The target is the bacterial large ribosomal subunit protein uL18.

Target sequence: MPKVDRDKRRKIRHKRIRSNIRGTSNKPRVYVKKSNRHIYAQAIDDIHNETIAATSSLSPEIDEEVDNATIENAKKVGSLMASELLEEGYEKIVFDRGGYPYHGQVKALADQMREEGLDF

Starting nanobody, numbered sequentially along its chain: QVQLQESGGGLVQAGGSLRLSCAASGSLENMLFIGWYRQAPGKQRELLASILLFRFLRYADSVKDRFTISRDNAKNTVYLQINSLKPEDTAVYYCNSVIEVDDEYEESYWGQGTQVTVSS

Folding the sequences together gives this model.
Amino acid sequence: MPKVDRDKRRKIRHKRIRSNIRGTSNKPRVYVKKSNRHIYAQAIDDIHNETIAATSSLSPEIDEEVDNATIENAKKVGSLMASELLEEGYEKIVFDRGGYPYHGQVKALADQMREEGLDF
Amino acid sequence: QVQLQESGGGLVQAGGSLRLSCAASGSLENMLFIGWYRQAPGKQRELLASILLFRFLRYADSVKDRFTISRDNAKNTVYLQINSLKPEDTAVYYCNSVIEVDDEYEESYWGQGTQVTVSS
Repeated sequence: MPKVDRDKRRKIRHKRIRSNIRGTSNKPRVYVKKSNRHIYAQAIDDIHNETIAATSSLSPEIDEEVDNATIENAKKVGSLMASELLEEGYEKIVFDRGGYPYHGQVKALADQMREEGLDF
Repeated sequence: QVQLQESGGGLVQAGGSLRLSCAASGSLENMLFIGWYRQAPGKQRELLASILLFRFLRYADSVKDRFTISRDNAKNTVYLQINSLKPEDTAVYYCNSVIEVDDEYEESYWGQGTQVTVSS
């Protein structure tokens, strides 16, 4: 193949994932997005089309500008997301890996959320 | 490619209020992050308030009860209402946006800043 766009292939995978998962007000969907600089997490109630919480490596709780997202920053994003959801009374989520493979930063973010007490 | 222009700064007495504006040359709806920062002479730049992933508002603890971020998508303008001002709030206030340029590539844009001076 002369050219393969990794982001387009990720979006195709994400569409398949989305057909099988939905967030609700009691069990929000935590969606991951990453770029060359940052990693983002967003908790969504798909029934009411509402964002319940969002965080990223741009958060003031995460030190220093980092040109590249890292495993350490992914863990911090997971910790912040879990803290915010737990403070709002959410215990269960549906994890949406965003069409990314479940390893590296995506896995680190998810593992940290489980370690903080979210059930998924 | 996006230009940001801050306005609304000035000299104000302690206890007073100002509304800062950040006019963008493009649509706010394409911005992953819009944030207000400040920097006093000799100090590090501090994130005060932000809109993350189009909808989620975050505030630094130091300003949480006094500052309010908002936006007007029709005018491509973001606002920071700053109330109960203290001499310690004296700084240059900057707005920043982060935009996805390509599928995994981000660019960050800054305005030139607006001076806020709070007299005792």

All structures and binding effects described here come from a prediction model, and none has been measured in a laboratory.

Candidate 1 makes the substitutions D103→E and Y105→E in the binder's CDR3, and predicted affinity is essentially unchanged. D103 forms a salt bridge with target K11, whereas E103 loses it and lies near the like charge of target D5. E105 only grazes target N36, against which the tyrosine rests. These contacts seem to contribute little overall, and the starting design remains the baseline.

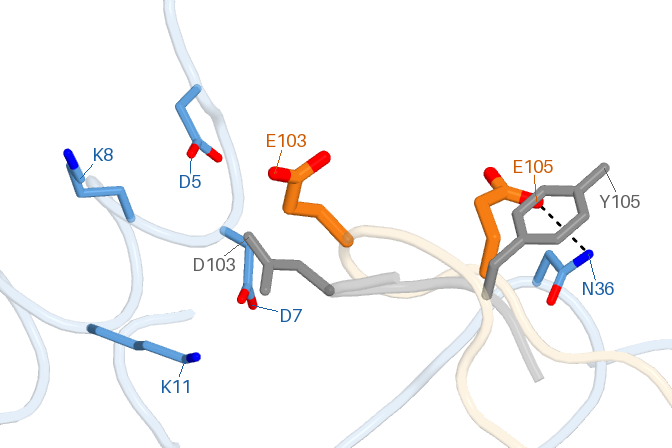
D103→E and Y105→E near target D5, D7, K11 and N36, with old side chains gray, new ones orange and target residues blue. Throughout, dashed lines are the polar contacts of just the one model drawn; the description keeps to bonds found in a majority of the models.

Candidate 2 carries F54→G and R55→S in CDR2. Predicted binding is stronger. R55 only brushes target N49 and T51, while S55 hydrogen-bonds to T51. Binder position 54 has no lasting target contact in either form, although glycine could let the loop turn more easily. The two effects cannot be separated, and both substitutions enter the baseline.

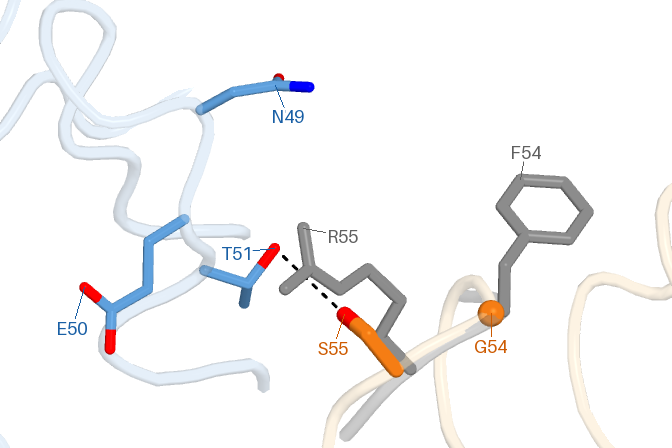
F54→G and R55→S beside target N49, E50 and T51.

With D103→N and Y105→W in CDR3, candidate 3 has a neutral predicted effect. Uncharged N103 gives up salt bridges to target R10 and K11 but also escapes repulsion from target D7, which may offset the loss. W105 lies against target N36, as tyrosine does. The baseline stays.

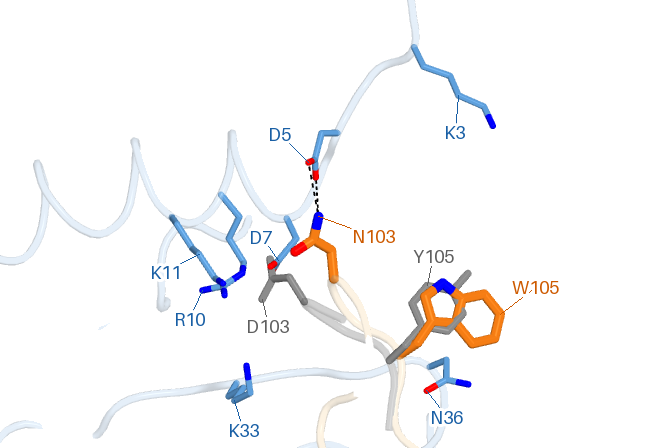
D103→N and Y105→W with target D7, R10, K11 and N36.

Candidate 4 combines L52→W in CDR2 with D103→Q in CDR3, and predicted affinity is far lower. Baseline L52 nestles against target Y40, A54, T55 and S56. The variant cannot be placed reliably, so its contacts are unknown. Since binder position 103 has tolerated other changes, the bulky tryptophan is the likelier cause. Neither is kept.

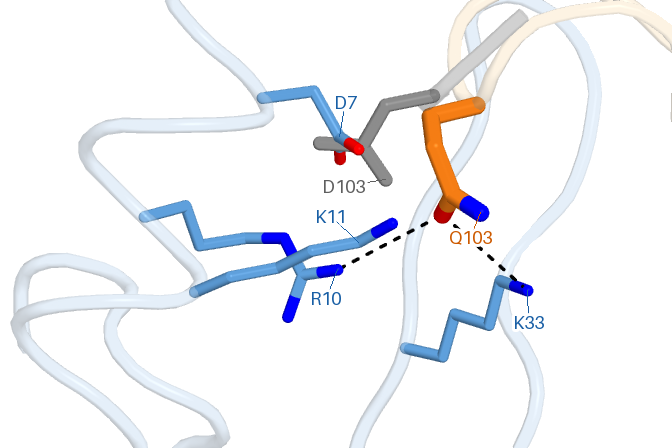
D103→Q among target D7, R10, K11 and K33.

Candidate 5 introduces F56→I in CDR2 and D102→Q in CDR3. The predicted effect is positive, making this the new baseline. I56 keeps the ring's contacts with target T51, A53 and A54 but not I52, and binder position 102 makes no stable contact either way. Elsewhere, binder L47, A60 and E104 gain contacts with target S59, P60 and Y100 respectively, while binder S55 loses its hydrogen bond. A small resettling of the interface may explain the gain.

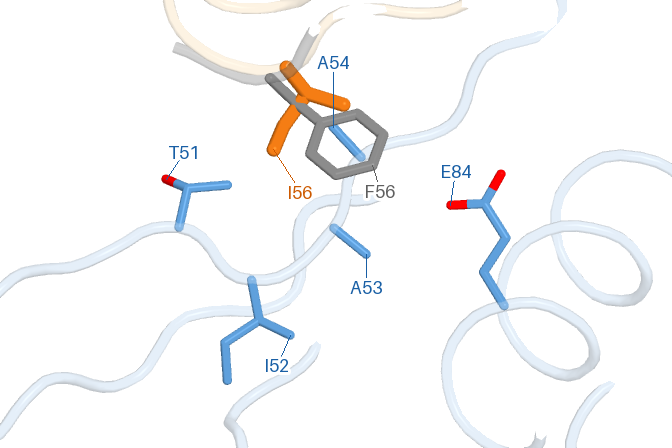
F56→I alongside target T51, I52, A53 and A54.

For candidate 6, R58→T in CDR2 and E106→M in CDR3, predicted binding is much weaker. R58 normally pairs with target E61 and E84 and hydrogen-bonds to the target backbone at A54. Binder E106 hydrogen-bonds to target S35 and Y40. No dependable complex emerges, plausibly because threonine lacks the charge or methionine the polar tip. Both are discarded.

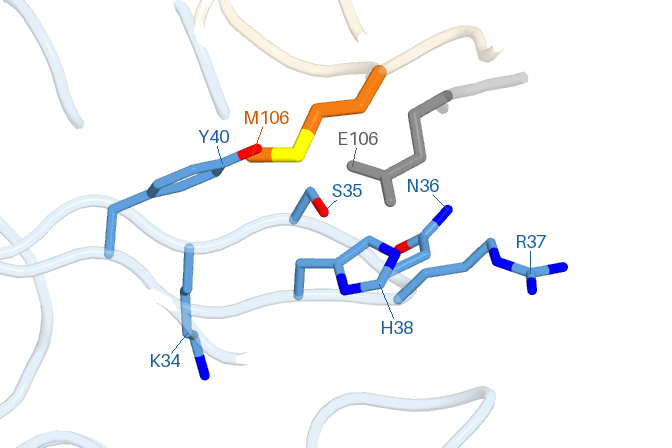
E106→M near target S35, N36, R37, H38 and Y40.

Candidate 7 pairs R58→E in CDR2 with S108→D in CDR3, and the predicted effect is strongly negative. D108 gains a salt bridge to target R37, but E58 merely leans on target P60, and binder V98 loses contact with target L58. Reversing the charge that paired with target E61 and E84 probably costs more than the new bridge returns. The baseline holds.

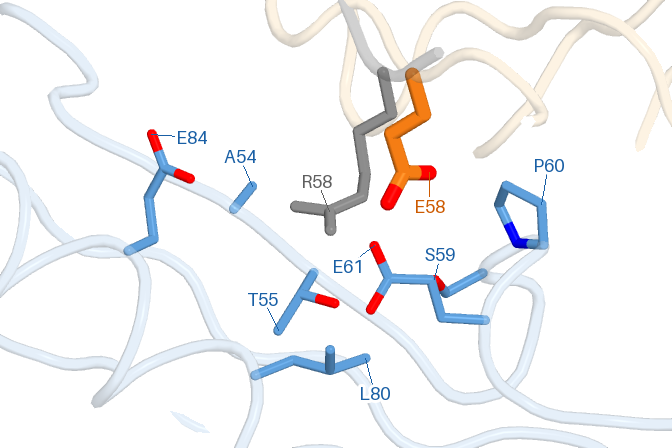
R58→E with target A54, P60, E61 and E84.

Candidate 8 places L52→H and S55→Y in CDR2. Predicted affinity is much lower, and the pair is dropped. Rings replace a closely packed leucine and a serine that hardly reaches target T51. Crowding is possible, but the modelled arrangement is too uncertain to show it.

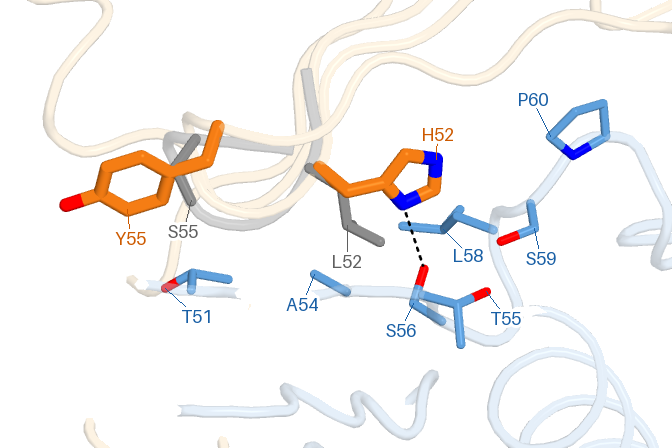
L52→H and S55→Y near target T51, A54, T55 and S56.

L52→Y and L53→R, also in CDR2, give candidate 9 far weaker predicted binding. Both leucines ordinarily touch target Y40, and L53 also meets target Q42. The variant has no trustworthy placement; a larger ring, a new charge or both may disrupt this packing. Neither is retained.

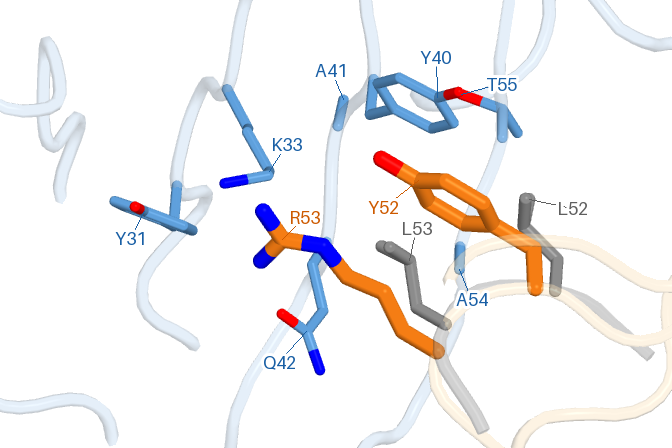
L52→Y and L53→R laid onto the baseline pose, near target Y40, Q42, A54 and T55.

Candidate 10 makes R58→F in CDR2 and E104→D in CDR3, with a large negative predicted effect. D104 keeps its backbone hydrogen bond to target N36 and gains salt bridges to target R10 and K33, though it nears the target's acidic D7. F58 rests on target P60 without any of arginine's polar bonds. New charge pairs again appear unable to make up for R58, and the baseline stands.

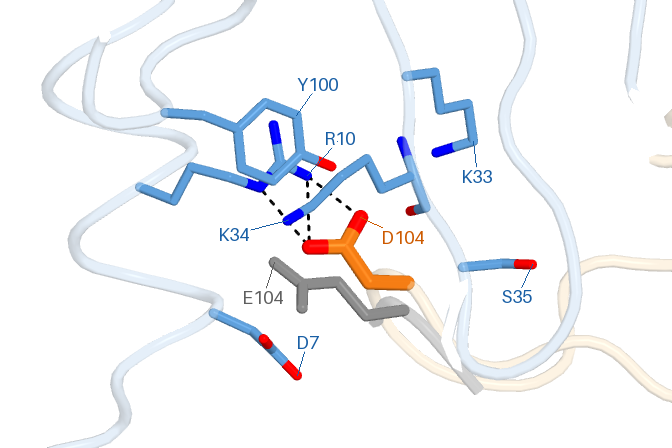
E104→D among target D7, R10, K33 and Y100.

Candidate 11 has L52→I and I56→V in CDR2. Its predicted affinity is far lower, so it is set aside. V56 touches the same target residues as I56, but I52 loses target Y40 and S56. Isoleucine branches nearer the backbone than leucine, which suggests that shape matters here even when size and hydrophobicity are preserved.

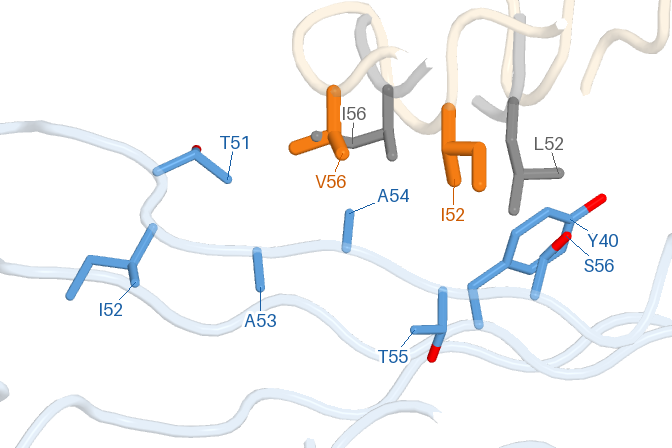
L52→I and I56→V against target Y40 and T51 through S56.

In candidate 12, F33→Q in CDR1 accompanies L52→Y in CDR2, and predicted binding is much weaker. Baseline F33 makes a hydrophobic contact with target L58, for which polar glutamine is less suited. With no reliable structure, and tyrosine again replacing L52, the cause cannot be assigned. Both are rejected.

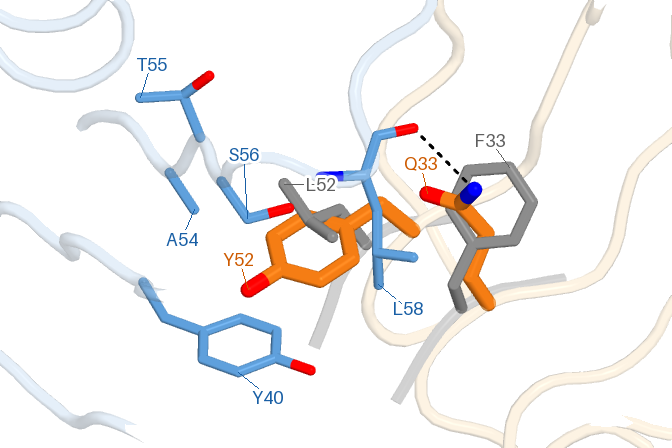
F33→Q and L52→Y near target Y40, S56 and L58.

Candidate 13 brings L32→F in CDR1 and Y59→L in CDR2. The predicted effect is negative, leaving the baseline in place. F32 contacts target K33 and Y40 just as leucine does, L59 loses only a glancing touch on target P60, and binder S55 regains its hydrogen bond to target T51. These contacts do not explain the decline.

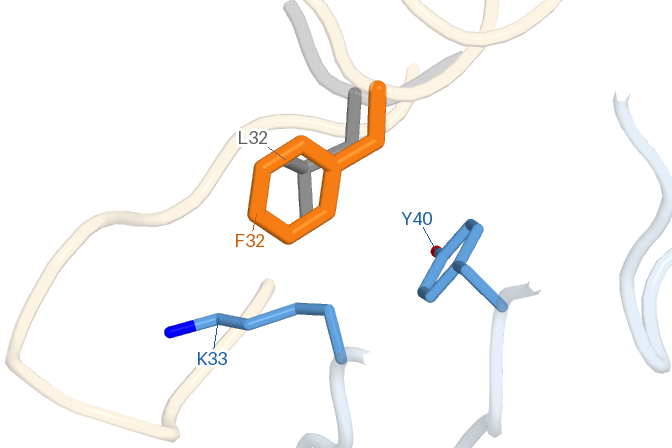
L32→F beside target K33 and Y40.

With L52→F in CDR2 and Y105→Q in CDR3, candidate 14 shows much lower predicted affinity and is not adopted. F52 retains leucine's partners, while Q105 scarcely reaches target N36. However, binder L53 loses target Y40, and binder I56 loses target T51 and A53. The ring may fit only by displacing its neighbors.

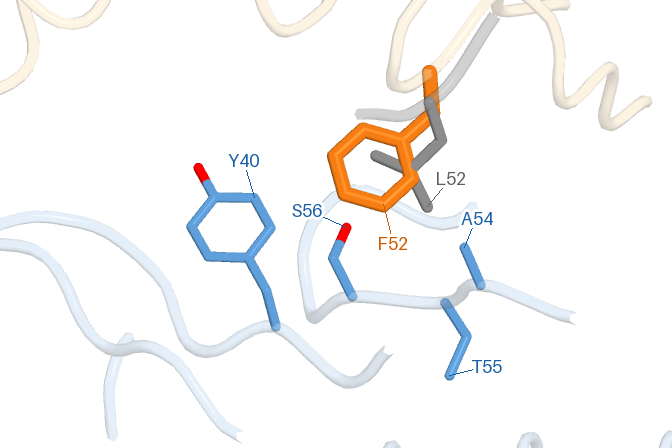
L52→F against target Y40, A54, T55 and S56.

Candidate 15 joins L52→Y to I56→V in CDR2, and the predicted effect is sharply negative. No credible binding geometry replaces the baseline packing around target A54. Valine preserves its contacts in candidate 11, so suspicion falls mainly on tyrosine. The baseline is unchanged.

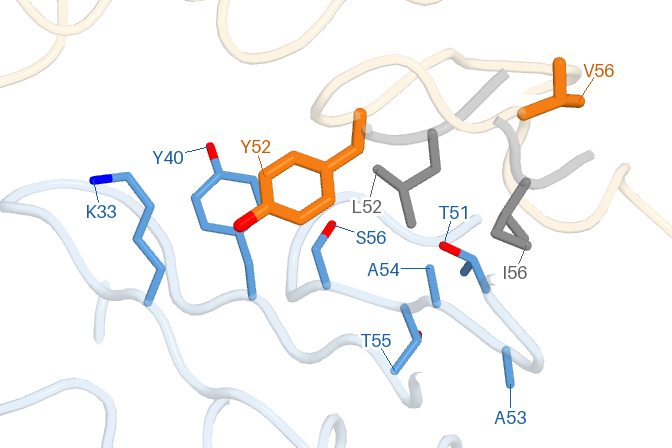
L52→Y and I56→V near target Y40, T51, A54 and S56.

Candidate 16 carries F33→H in CDR1 and L52→E in CDR2. Predicted binding is weaker, and neither goes forward. H33 still lies against target L58, while E52 trades leucine's packing for a hydrogen bond to target S56. A flexible side chain may be easier to accommodate than a ring or isoleucine, which would explain the smaller loss.

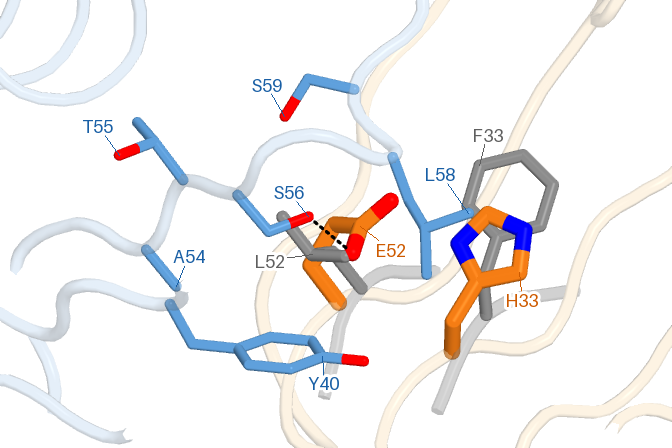
F33→H and L52→E with target Y40, S56 and L58.

L32→W in CDR1 and R58→Y in CDR2 leave candidate 17 with far lower predicted affinity. W32 adds target S35 to its existing partners, but Y58 settles on target P60 and forfeits the bonds to target A54, E61 and E84. Losing arginine is again the likely cause, and the candidate is discarded.

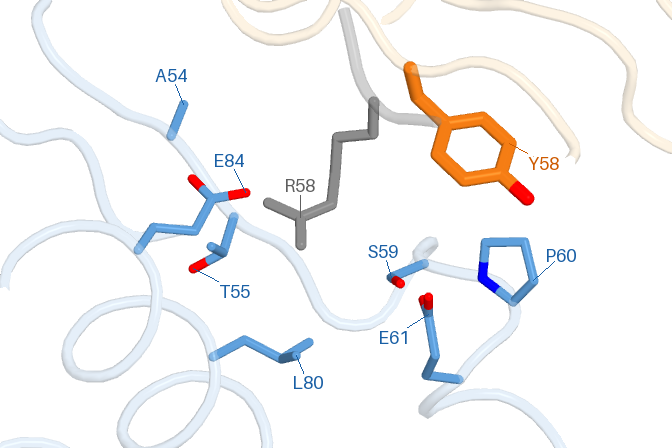
R58→Y near target A54, P60, E61 and E84.

Candidate 18 makes L32→Q in CDR1 and E106→V in CDR3. Predicted binding is far weaker, so the baseline remains. Glutamine puts a polar group where leucine meets target K33 and Y40, and valine cannot reproduce glutamate's hydrogen bonds to target S35 and Y40. Either could explain why no convincing complex is found.

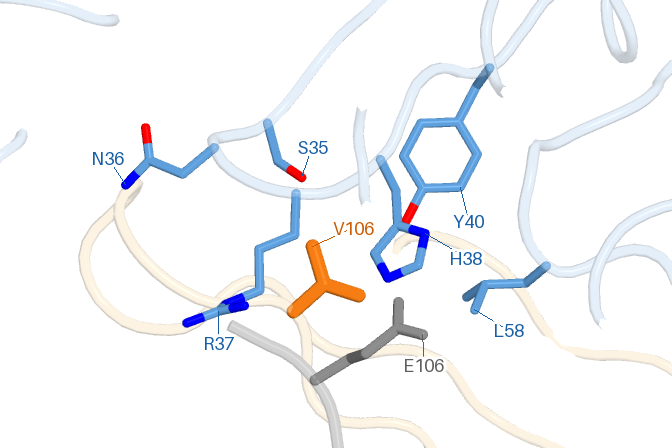
E106→V beside target S35, N36, H38 and Y40.

Candidate 19 applies S55→R and I56→F in CDR2, and predicted affinity is higher. Both restore starting residues, and both are kept. R55 hydrogen-bonds to the backbone of target T51, which serine only skims, and F56 recovers contact with target I52. Binder Q44 also meets target E65. Together these gains seem to outweigh losses elsewhere, including the hydrogen bond from binder R58 to target A54.

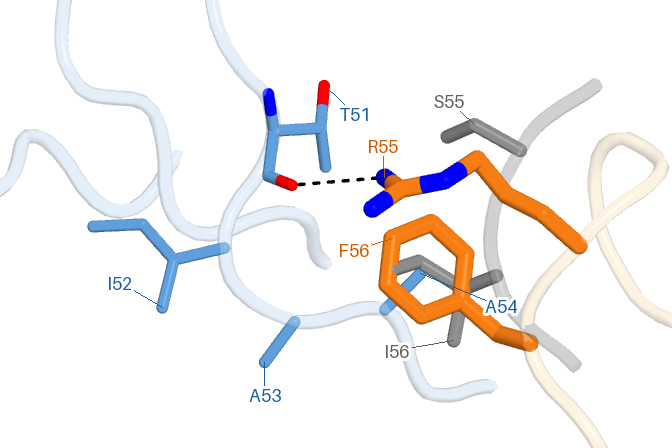
S55→R and I56→F along target T51, I52, A53 and A54.

Candidate 19 is the best design overall, with much stronger predicted binding than the start. It differs from the start only by F54→G and D102→Q. Neither position contacts the target steadily, so their joint benefit is presumably indirect, perhaps through loop shape or charge.

Final sequence: QVQLQESGGGLVQAGGSLRLSCAASGSLENMLFIGWYRQAPGKQRELLASILLGRFLRYADSVKDRFTISRDNAKNTVYLQINSLKPEDTAVYYCNSVIEVQDEYEESYWGQGTQVTVSS

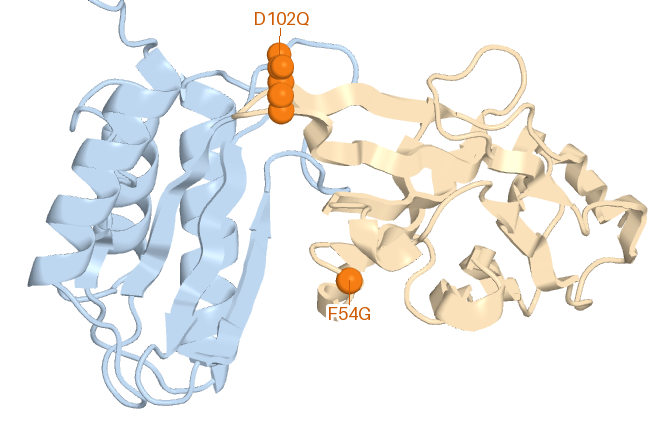
The final complex, with the target pale blue, the binder pale orange and side chains that differ from the start as orange spheres.

Against uL18, the predictions favor a CDR2 built around L52 and R58, although paired substitutions make each assignment an inference. Leucine suits the surface formed by target Y40, A54 and T55, and arginine supplies a long, positive side chain for target E61 and E84. Nearby, the preferred binder has L53 against target Q42, glycine at 54, and R55 with aromatic F56 along target T51 to A54.

In CDR1, the predictions favor hydrophobic L32 and F33 against target Y40 and L58. In CDR3, they favor E106 hydrogen-bonding to target S35 and Y40, with neutral Q102 in the best design, while binder positions 103 and 105 appear more permissive. The changes to avoid are rings, isoleucine or glutamate at binder position 52, nonpolar residues at 106, and removal of R58, even in exchange for salt bridges elsewhere.